# Reading a minibinder interface, one substitution after another

The target is the repressor of phase 1 flagellin gene.

Target sequence: MECMAVNDISYGREAEIWPRDYSMLARRVQFLRFNDIPVRLVSNNARIITGYIAKFNPKENLILASDKPKGNKRIEVKLESLAILEELSGNDAFNLSLVPADGFNLQQYTPSRRDYFSICNKCYKQGVGIKIYMKYGQVLTGKTTGVNACQVGVRTSNGNHMQVMFDWVSRITSSDYAE

Starting minibinder: VRRYETEAELLEAMAQARRNFAEAVAAGGAFNYDDPSDNPTAGRYMREYLELLDQLDKLLERLRRQ

Predicted starting complex, target first:
Amino acid sequence: MECMAVNDISYGREAEIWPRDYSMLARRVQFLRFNDIPVRLVSNNARIITGYIAKFNPKENLILASDKPKGNKRIEVKLESLAILEELSGNDAFNLSLVPADGFNLQQYTPSRRDYFSICNKCYKQGVGIKIYMKYGQVLTGKTTGVNACQVGVRTSNGNHMQVMFDWVSRITSSDYAE
Amino acid sequence: VRRYETEAELLEAMAQARRNFAEAVAAGGAFNYDDPSDNPTAGRYMREYLELLDQLDKLLERLRRQ
């Protein structure tokens, strides 16, 4: 795969890291579960579930959402199909969407980790925003809050904090919020 | 952390861990979720709560399979 030679843009190249590192996501999940913070989970094909994180188990490729903190009703999500975890404010998670498990994971394409670390880390250190293009077509903008080889934390201008999984990203550029 | 066998015991232990966390934050002045070592007492109670929550999840999963 050809690499784009532009400092402020990455079209990605295959990452060499095995297995997929969920440690950064796990740390945020601990915070979210401890504080009963509802989340929005966006799949690799843009399907959405909102709720509370009931279980997070990377070894079993699972994250479970529930309609209440410590709730019994659970919707299973394959962690490898997760593109975005967004932290929500208020009580809007009570509208948990019932999506069949196969509906959330219907899109059939092979995830790939691309090395977006350098551009995200550069933007973080410079205080410059980023623009993230998801493979399914969504465009996100915000400031980075942390990055590793597999994901970037992003805070949008509306204040929501997101974890964006690089496997489902097609492009990242720098962005200038001062414009 | 201690293991518990009933939902009621787990919920009480979790509530106590959260109260202990709140006391530790008040005494230490602040808590940084990205670096719990700044208030290690509060960090320990947060970890205790999360371990109890994992026990609760396992208990609830076992009961659902019955």
């Amino acid at each position: 795969m050809e690499c784009m030679a532009v400092n402020d843009i990455s079209y990605g190249r295959e990452a060499e890291i095995w297995p997929r590192d969920y440690s950064m996501l796990a740390r945020r999940v601990q915070f979210l579960r401890f504080n009963d913070i509802p989340v929005r989970l966006v799949s690799n094909n843009a399907r959405i579930i909102t709720g509370y994180i009931a279980k997070f188990n990377p070894k079993e490729n699972l994250i479970l959402a529930s309609d209440k903190p410590k709730g019994n009703k659970r919707i299973e999500v394959k962690l490898e199909s997760l593109a975005i975890l967004e932290e929500l404010s208020g009580n809007d998670a009570f509208n948990l969407s019932l999506v069949p498990a196969d509906g959330f994971n219907l899109q059939q394409y092979t995830p790939s980790r691309r090395d977006y670390f350098s551009i995200c880390n550069k933007c973080y250190k410079q205080g410059v925003g980023i623009k993230i293009y998801m493979k399914y077509g969504q465009v996100l903008t915000g400031k980075t809050t942390g990055v590793n080889a597999c994901q970037v934390g992003v805070r949008t201008s509306n204040g929501n904090h997101m974890q964006v999984m690089f496997d489902w990203v097609s492009r990242i550029t720098s962005s200038d919020y001062a414009e | 952390v201690r293991r518990y066998e009933t939902e009621a015991e787990l919920l009480e232990a979790m509530a106590q861990a959260r109260r202990n966390f709140a006391e530790a934050v008040a005494a230490g002045g602040a808590f940084n979720y990205d670096d719990p070592s700044d208030n290690p007492t509060a960090g320990r109670y947060m970890r205790e709560y999360l371990e109890l929550l994992d026990q609760l999840d396992k208990l609830l999963e076992r009961l659902r399979r019955q």

All structures and binding outcomes here are computed predictions, not measurements.

## Along the binder's helices

Trial 1 puts E61->D into the starting design, our first template (the best design so far). Binder E61, in helix 2, has no stable contact with the target. With E61->D on the binder, predicted binding is about level with the template, which is kept. D61 finds no lasting partner either, which probably explains why shortening the side chain matters little.

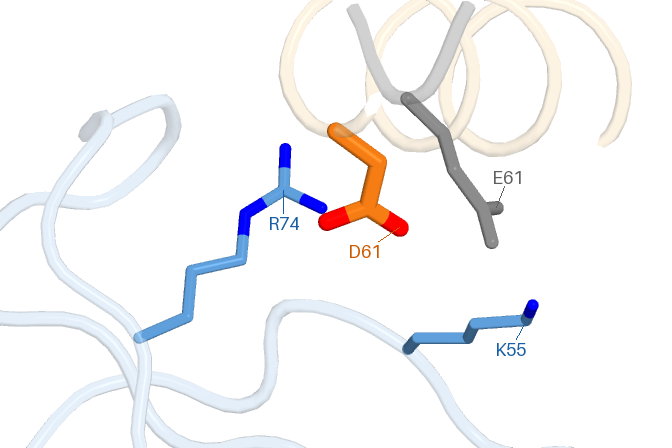
E61->D near target K55 and R74, with the old side chain in gray, the new one in orange and target residues in blue. In every panel, a dashed line is a polar contact in that particular model; the description keeps to bonds found in a majority of the models.

Trial 2 tests M14->Q + R18->L in helix 1. Binder M14 rests against target K70, while R18 hydrogen bonds to the backbone of target F34. Placed in the template, the pair shifts predicted binding unfavorably. The variant has no reliable modelled position on the target. Leucine's side chain cannot donate the hydrogen bond that arginine supplies, a plausible cause, though either substitution could contribute.

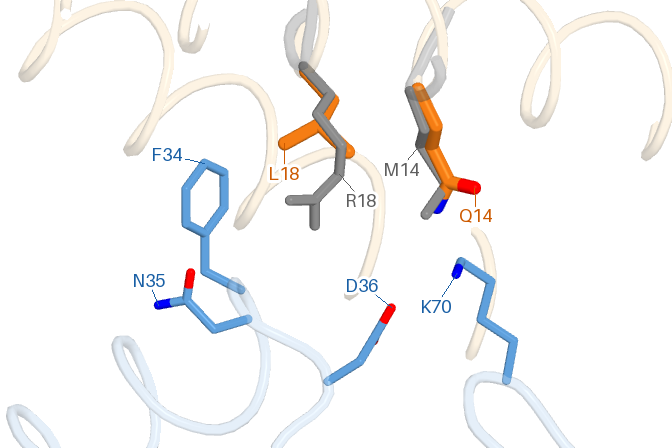
M14->Q + R18->L, overlaid on the template's pose, with target F34, N35, D36 and K70.

Trial 3 tests Y49->L + L60->K in helix 2. Binder Y49 lies against target F34 and hydrogen bonds to target K70, while L60 only grazes target K70, N72 and R74. Once both substitutions are in the sequence, affinity is expected to be lower. The complex is too uncertain to read new contacts from it. The cost may come from losing the tyrosine ring and hydroxyl, from adding a positive charge near basic target residues, or both.

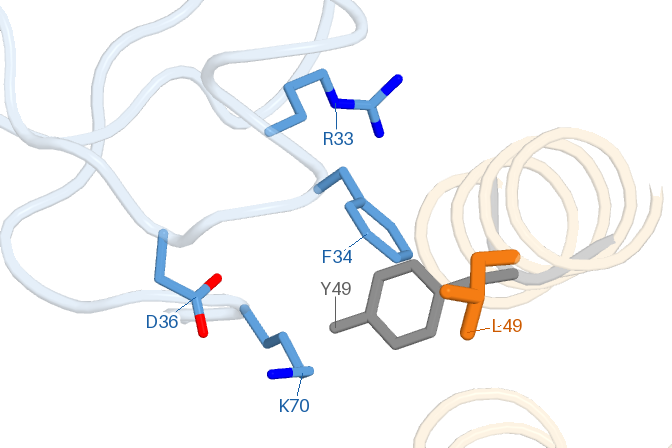
Y49->L, overlaid on the template's pose, with target R33, F34, D36 and K70.

Trial 4 makes the substitution F21->L in helix 1, where binder F21 touches target F34. With F21->L on the binder, predicted binding is down against the template. No dependable binding geometry emerges. Leucine is still hydrophobic, so the result suggests that this contact needs the size or flat face of an aromatic ring.

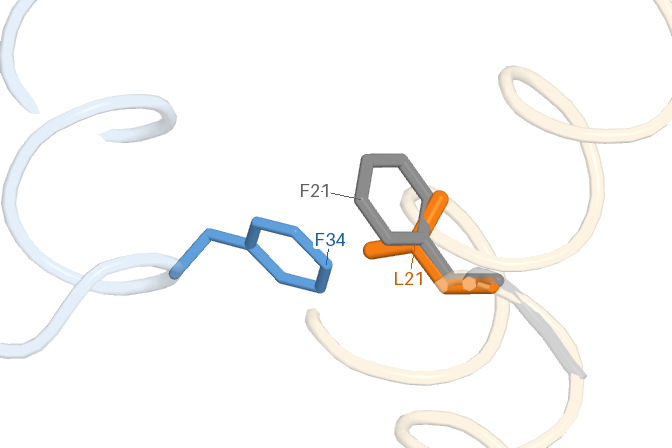
F21->L, overlaid on the template's pose, with target F34.

Trial 5 reverses a charge in helix 2 with K58->D. Binder K58 has no consistent partner on the target. Placed in the template, K58->D shifts predicted binding favorably, and the variant becomes the new template. D58 forms a salt bridge with K55, on a target strand, so an attraction has probably replaced a mild repulsion. A residue without contacts can still be within reach of a useful one.

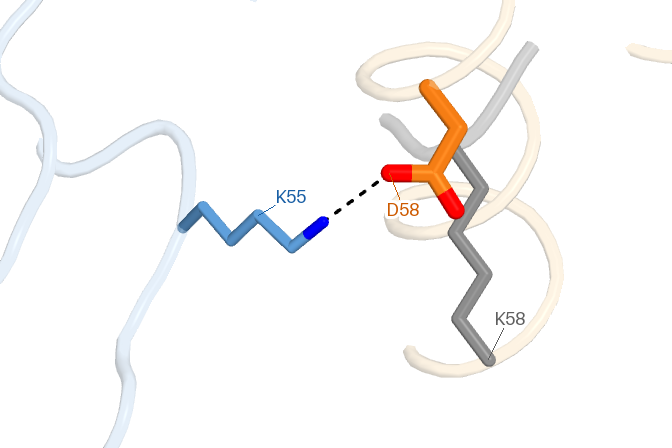
K58->D with target K55.

## Binder position 46 and the target helix

Trial 6 tests M46->A. Binder M46, in helix 2, sits against the helical target residues Q30 and F34. Once M46->A is in the sequence, predicted affinity is far lower. The binder can no longer be placed with confidence. Alanine's lone methyl group probably leaves empty the space that methionine fills.

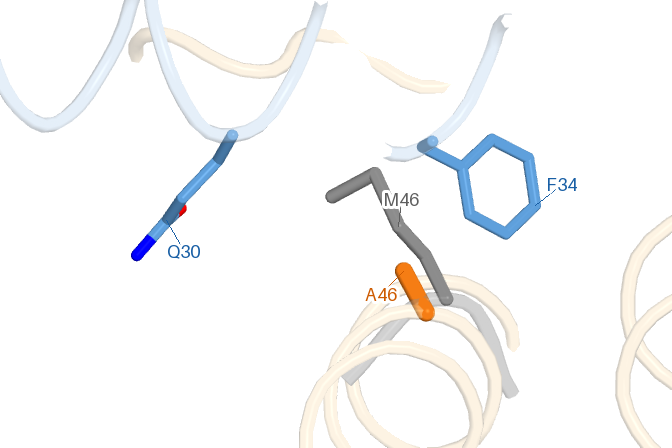
M46->A with target Q30 and F34.

Trial 7 tests M46->K, replacing the same methionine beside target Q30 and F34. With M46->K on the binder, computed binding falls below that of the template. K46 still reaches target F34, but the contact with Q30 is gone. Lysine's long carbon chain seems to stand in partly for methionine, while its charged tip may be poorly accommodated.

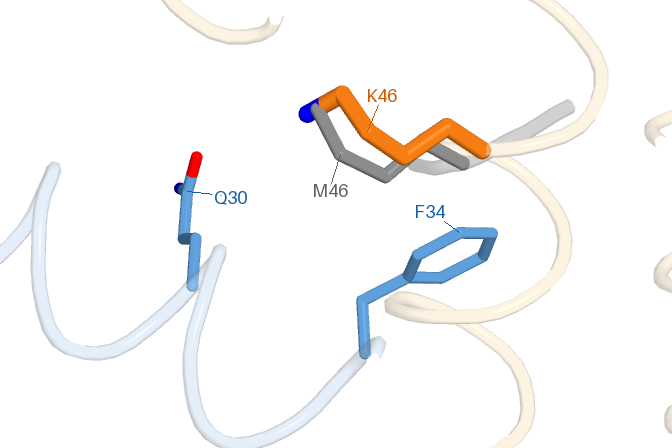
M46->K with target Q30 and F34.

Trial 8 tests M46->Y, again starting from methionine against target Q30 and F34. Placed in the template, this substitution moves predicted binding in a favorable direction and is carried forward. Y46 keeps both packing partners and adds hydrogen bonds to the backbone of target Q30 and F31. Elsewhere, binder Y33 loses touch with target F34, and binder L50 with target R33. A large, uncharged side chain that both fills space and hydrogen bonds apparently outweighs those losses.

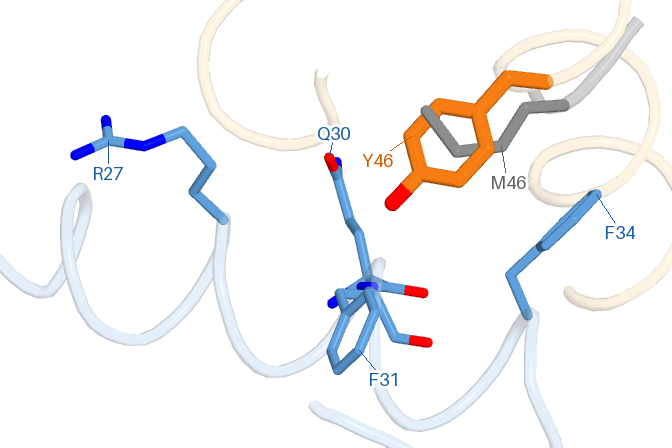
M46->Y with target R27, Q30, F31 and F34.

## Around target R33 and F34

Trial 9 combines Y49->H + L53->D in helix 2. In the current template, binder Y49 contacts target F34, and L53 lies against target R33 and K70. Once the pair is in the sequence, predicted affinity is higher, and both substitutions join the template.

H49 preserves the contact with target F34. D53 makes salt bridges with target R33 and K70, along with a backbone hydrogen bond to K70. Nearby, binder L50 gains packing and a backbone hydrogen bond with target R33, and binder D57 gains a salt bridge with target K70. An acid between basic side chains is an appealing explanation, but neither substitution is tested alone, so the gain belongs to the pair.

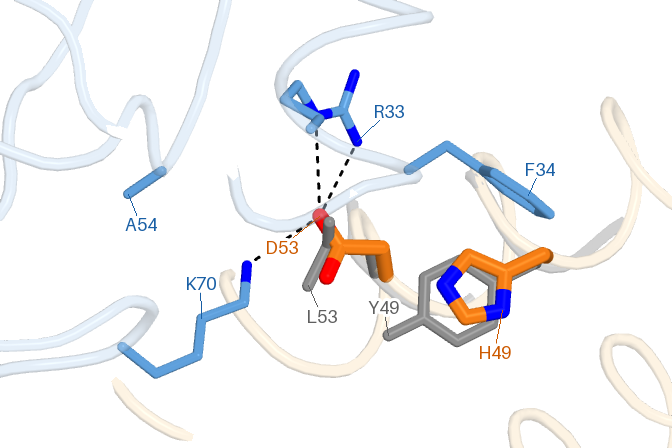
Y49->H + L53->D with target R33, F34, A54 and K70.

Trial 10 returns to helix 1 with F21->E, where binder F21 still leans on target F34. With F21->E on the binder, predicted binding is far below that of the template. The modelled arrangement is too doubtful to assign contacts. A carboxylate is probably a poor partner for the target's phenyl ring, and together with the leucine result this points to a preference for an aromatic side chain.

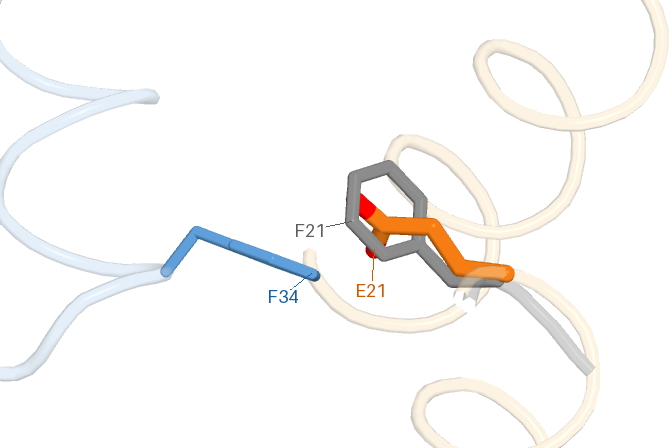
F21->E, overlaid on the template's pose, with target F34.

Trial 11 tests R18->V. Binder R18 now lies against target F34 as well as hydrogen bonding to its backbone. Placed in the template, R18->V causes a large unfavorable shift in predicted binding. The variant settles into no trustworthy pose. Valine is short and lacks a side-chain donor, so it probably sacrifices both roles. Unlike trial 2, this trial isolates the importance of position 18.

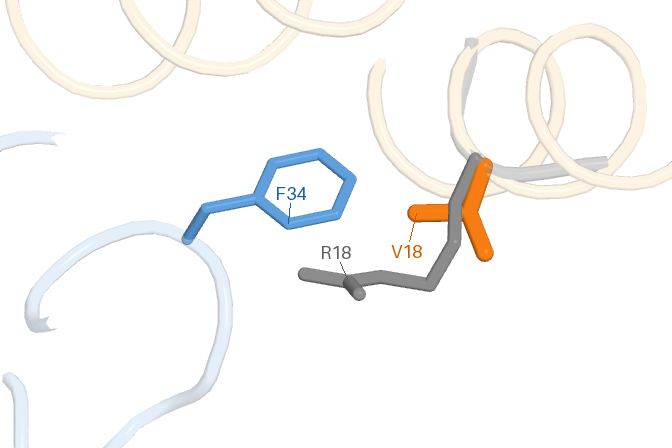
R18->V, overlaid on the template's pose, with target F34.

## Helix 2 and the target's basic residues

Trial 12 restores the starting lysine with D58->K. In the template, binder D58 pairs with target K55. Once D58->K is in the sequence, affinity is predicted to be much lower.

K58 holds no stable contact. Binder D53 also loses its backbone hydrogen bond to target K70, and binder D57 and E61 lose their salt bridges to target K70 and R74, respectively. New salt bridges from binder R18 to target D36 and from binder D34 to target R27 do not compensate. In agreement with trial 5, the acid at position 58 appears to help hold this stretch of helix against the target.

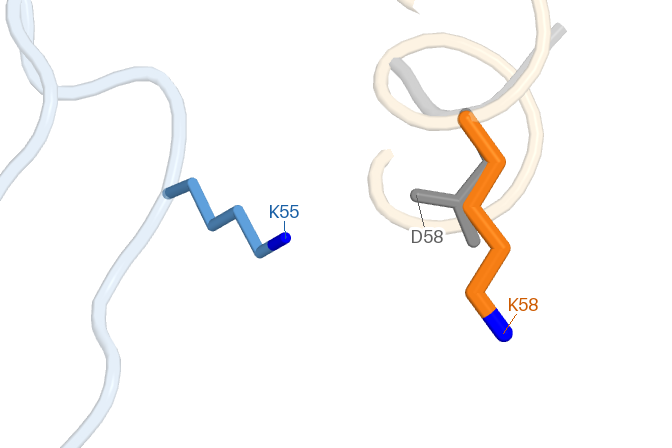
D58->K with target K55.

Trial 13 combines D53->W + D57->R. Binder D53 forms salt bridges with target R33 and K70 and a backbone hydrogen bond to K70. Binder D57 touches target K55 and pairs with target K70 and R74. With both substitutions on the binder, predicted binding drops far below that of the template. The new contacts cannot be modelled reliably. Tryptophan may crowd the site and arginine may repel its basic neighbors, and each removes an acid, but their effects cannot be separated.

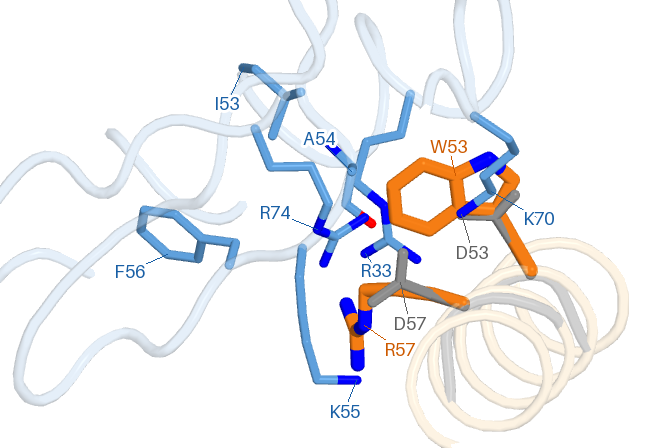
D53->W + D57->R, overlaid on the template's pose, with target R33, I53, A54, K55, F56, K70 and R74.

Trial 14 tests D54->T, where binder D54 makes a salt bridge with target R33. Placed in the template, D54->T shifts predicted binding sharply for the worse. T54 hydrogen bonds to target R33, while binder D57 loses its salt bridge with target K70. A neutral hydrogen bond seems a poor replacement for a charge pair here, even with the same partner.

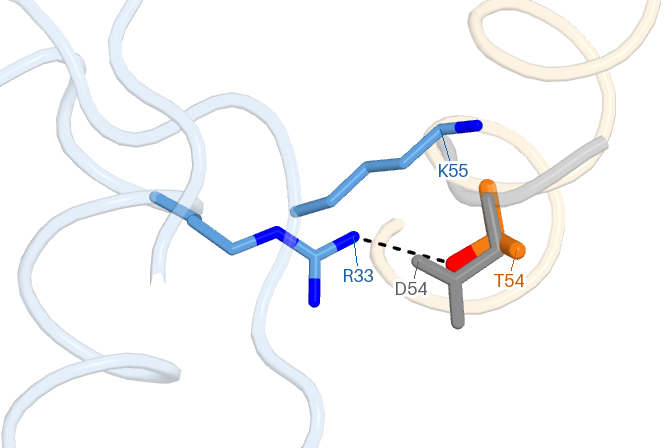
D54->T with target R33 and K55.

Trial 15 tests L60->Y. Binder L60 now rests on K70, in a target loop. Once L60->Y is in the sequence, expected affinity is lower. Y60 still touches target K70, but that lysine loses the backbone hydrogen bond with binder D53 and the salt bridge with binder D57. The larger ring may nudge it away from those partners, a reminder to inspect the neighbors of every substitution.

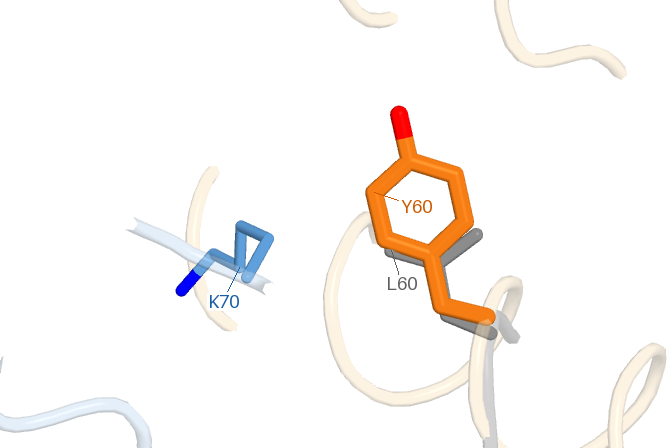
L60->Y with target K70.

## The whole interface

The best design is the template from trial 9, carrying M46->Y + Y49->H + L53->D + K58->D. It is predicted to bind far better than the starting design, and its interface is modelled with confidence.

Final minibinder: VRRYETEAELLEAMAQARRNFAEAVAAGGAFNYDDPSDNPTAGRYYREHLELDDQLDDLLERLRRQ

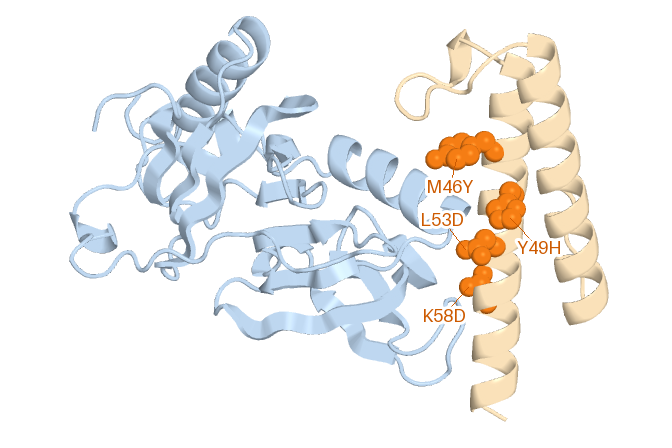
The final complex, with the target in pale blue, the binder in pale orange and the side chains that differ from the start as orange spheres.

The predictions favor a binder that surrounds target F34 with large side chains. They prefer an aromatic ring at binder position 21, arginine at 18 to reach the target backbone, and tyrosine at 46 for both packing and hydrogen bonding. Binder H49 and L50 complete this patch, with binder Y33 against target F31, although their individual contributions are untested.

They also favor acids along helix 2, facing target R33, K55, K70 and R74. Single substitutions support binder D54 and D58, while the case for D53 and D57 rests on paired substitutions and modelled salt bridges. Binder E61 pairs with target R74 in the final model, and leucine suits position 60 better than tyrosine.

The changes to avoid, by these predictions, are a shorter nonpolar side chain at binder position 18, leucine or glutamate at 21, alanine or lysine at 46, and neutral or positive replacements for the acids facing the target's basic surface.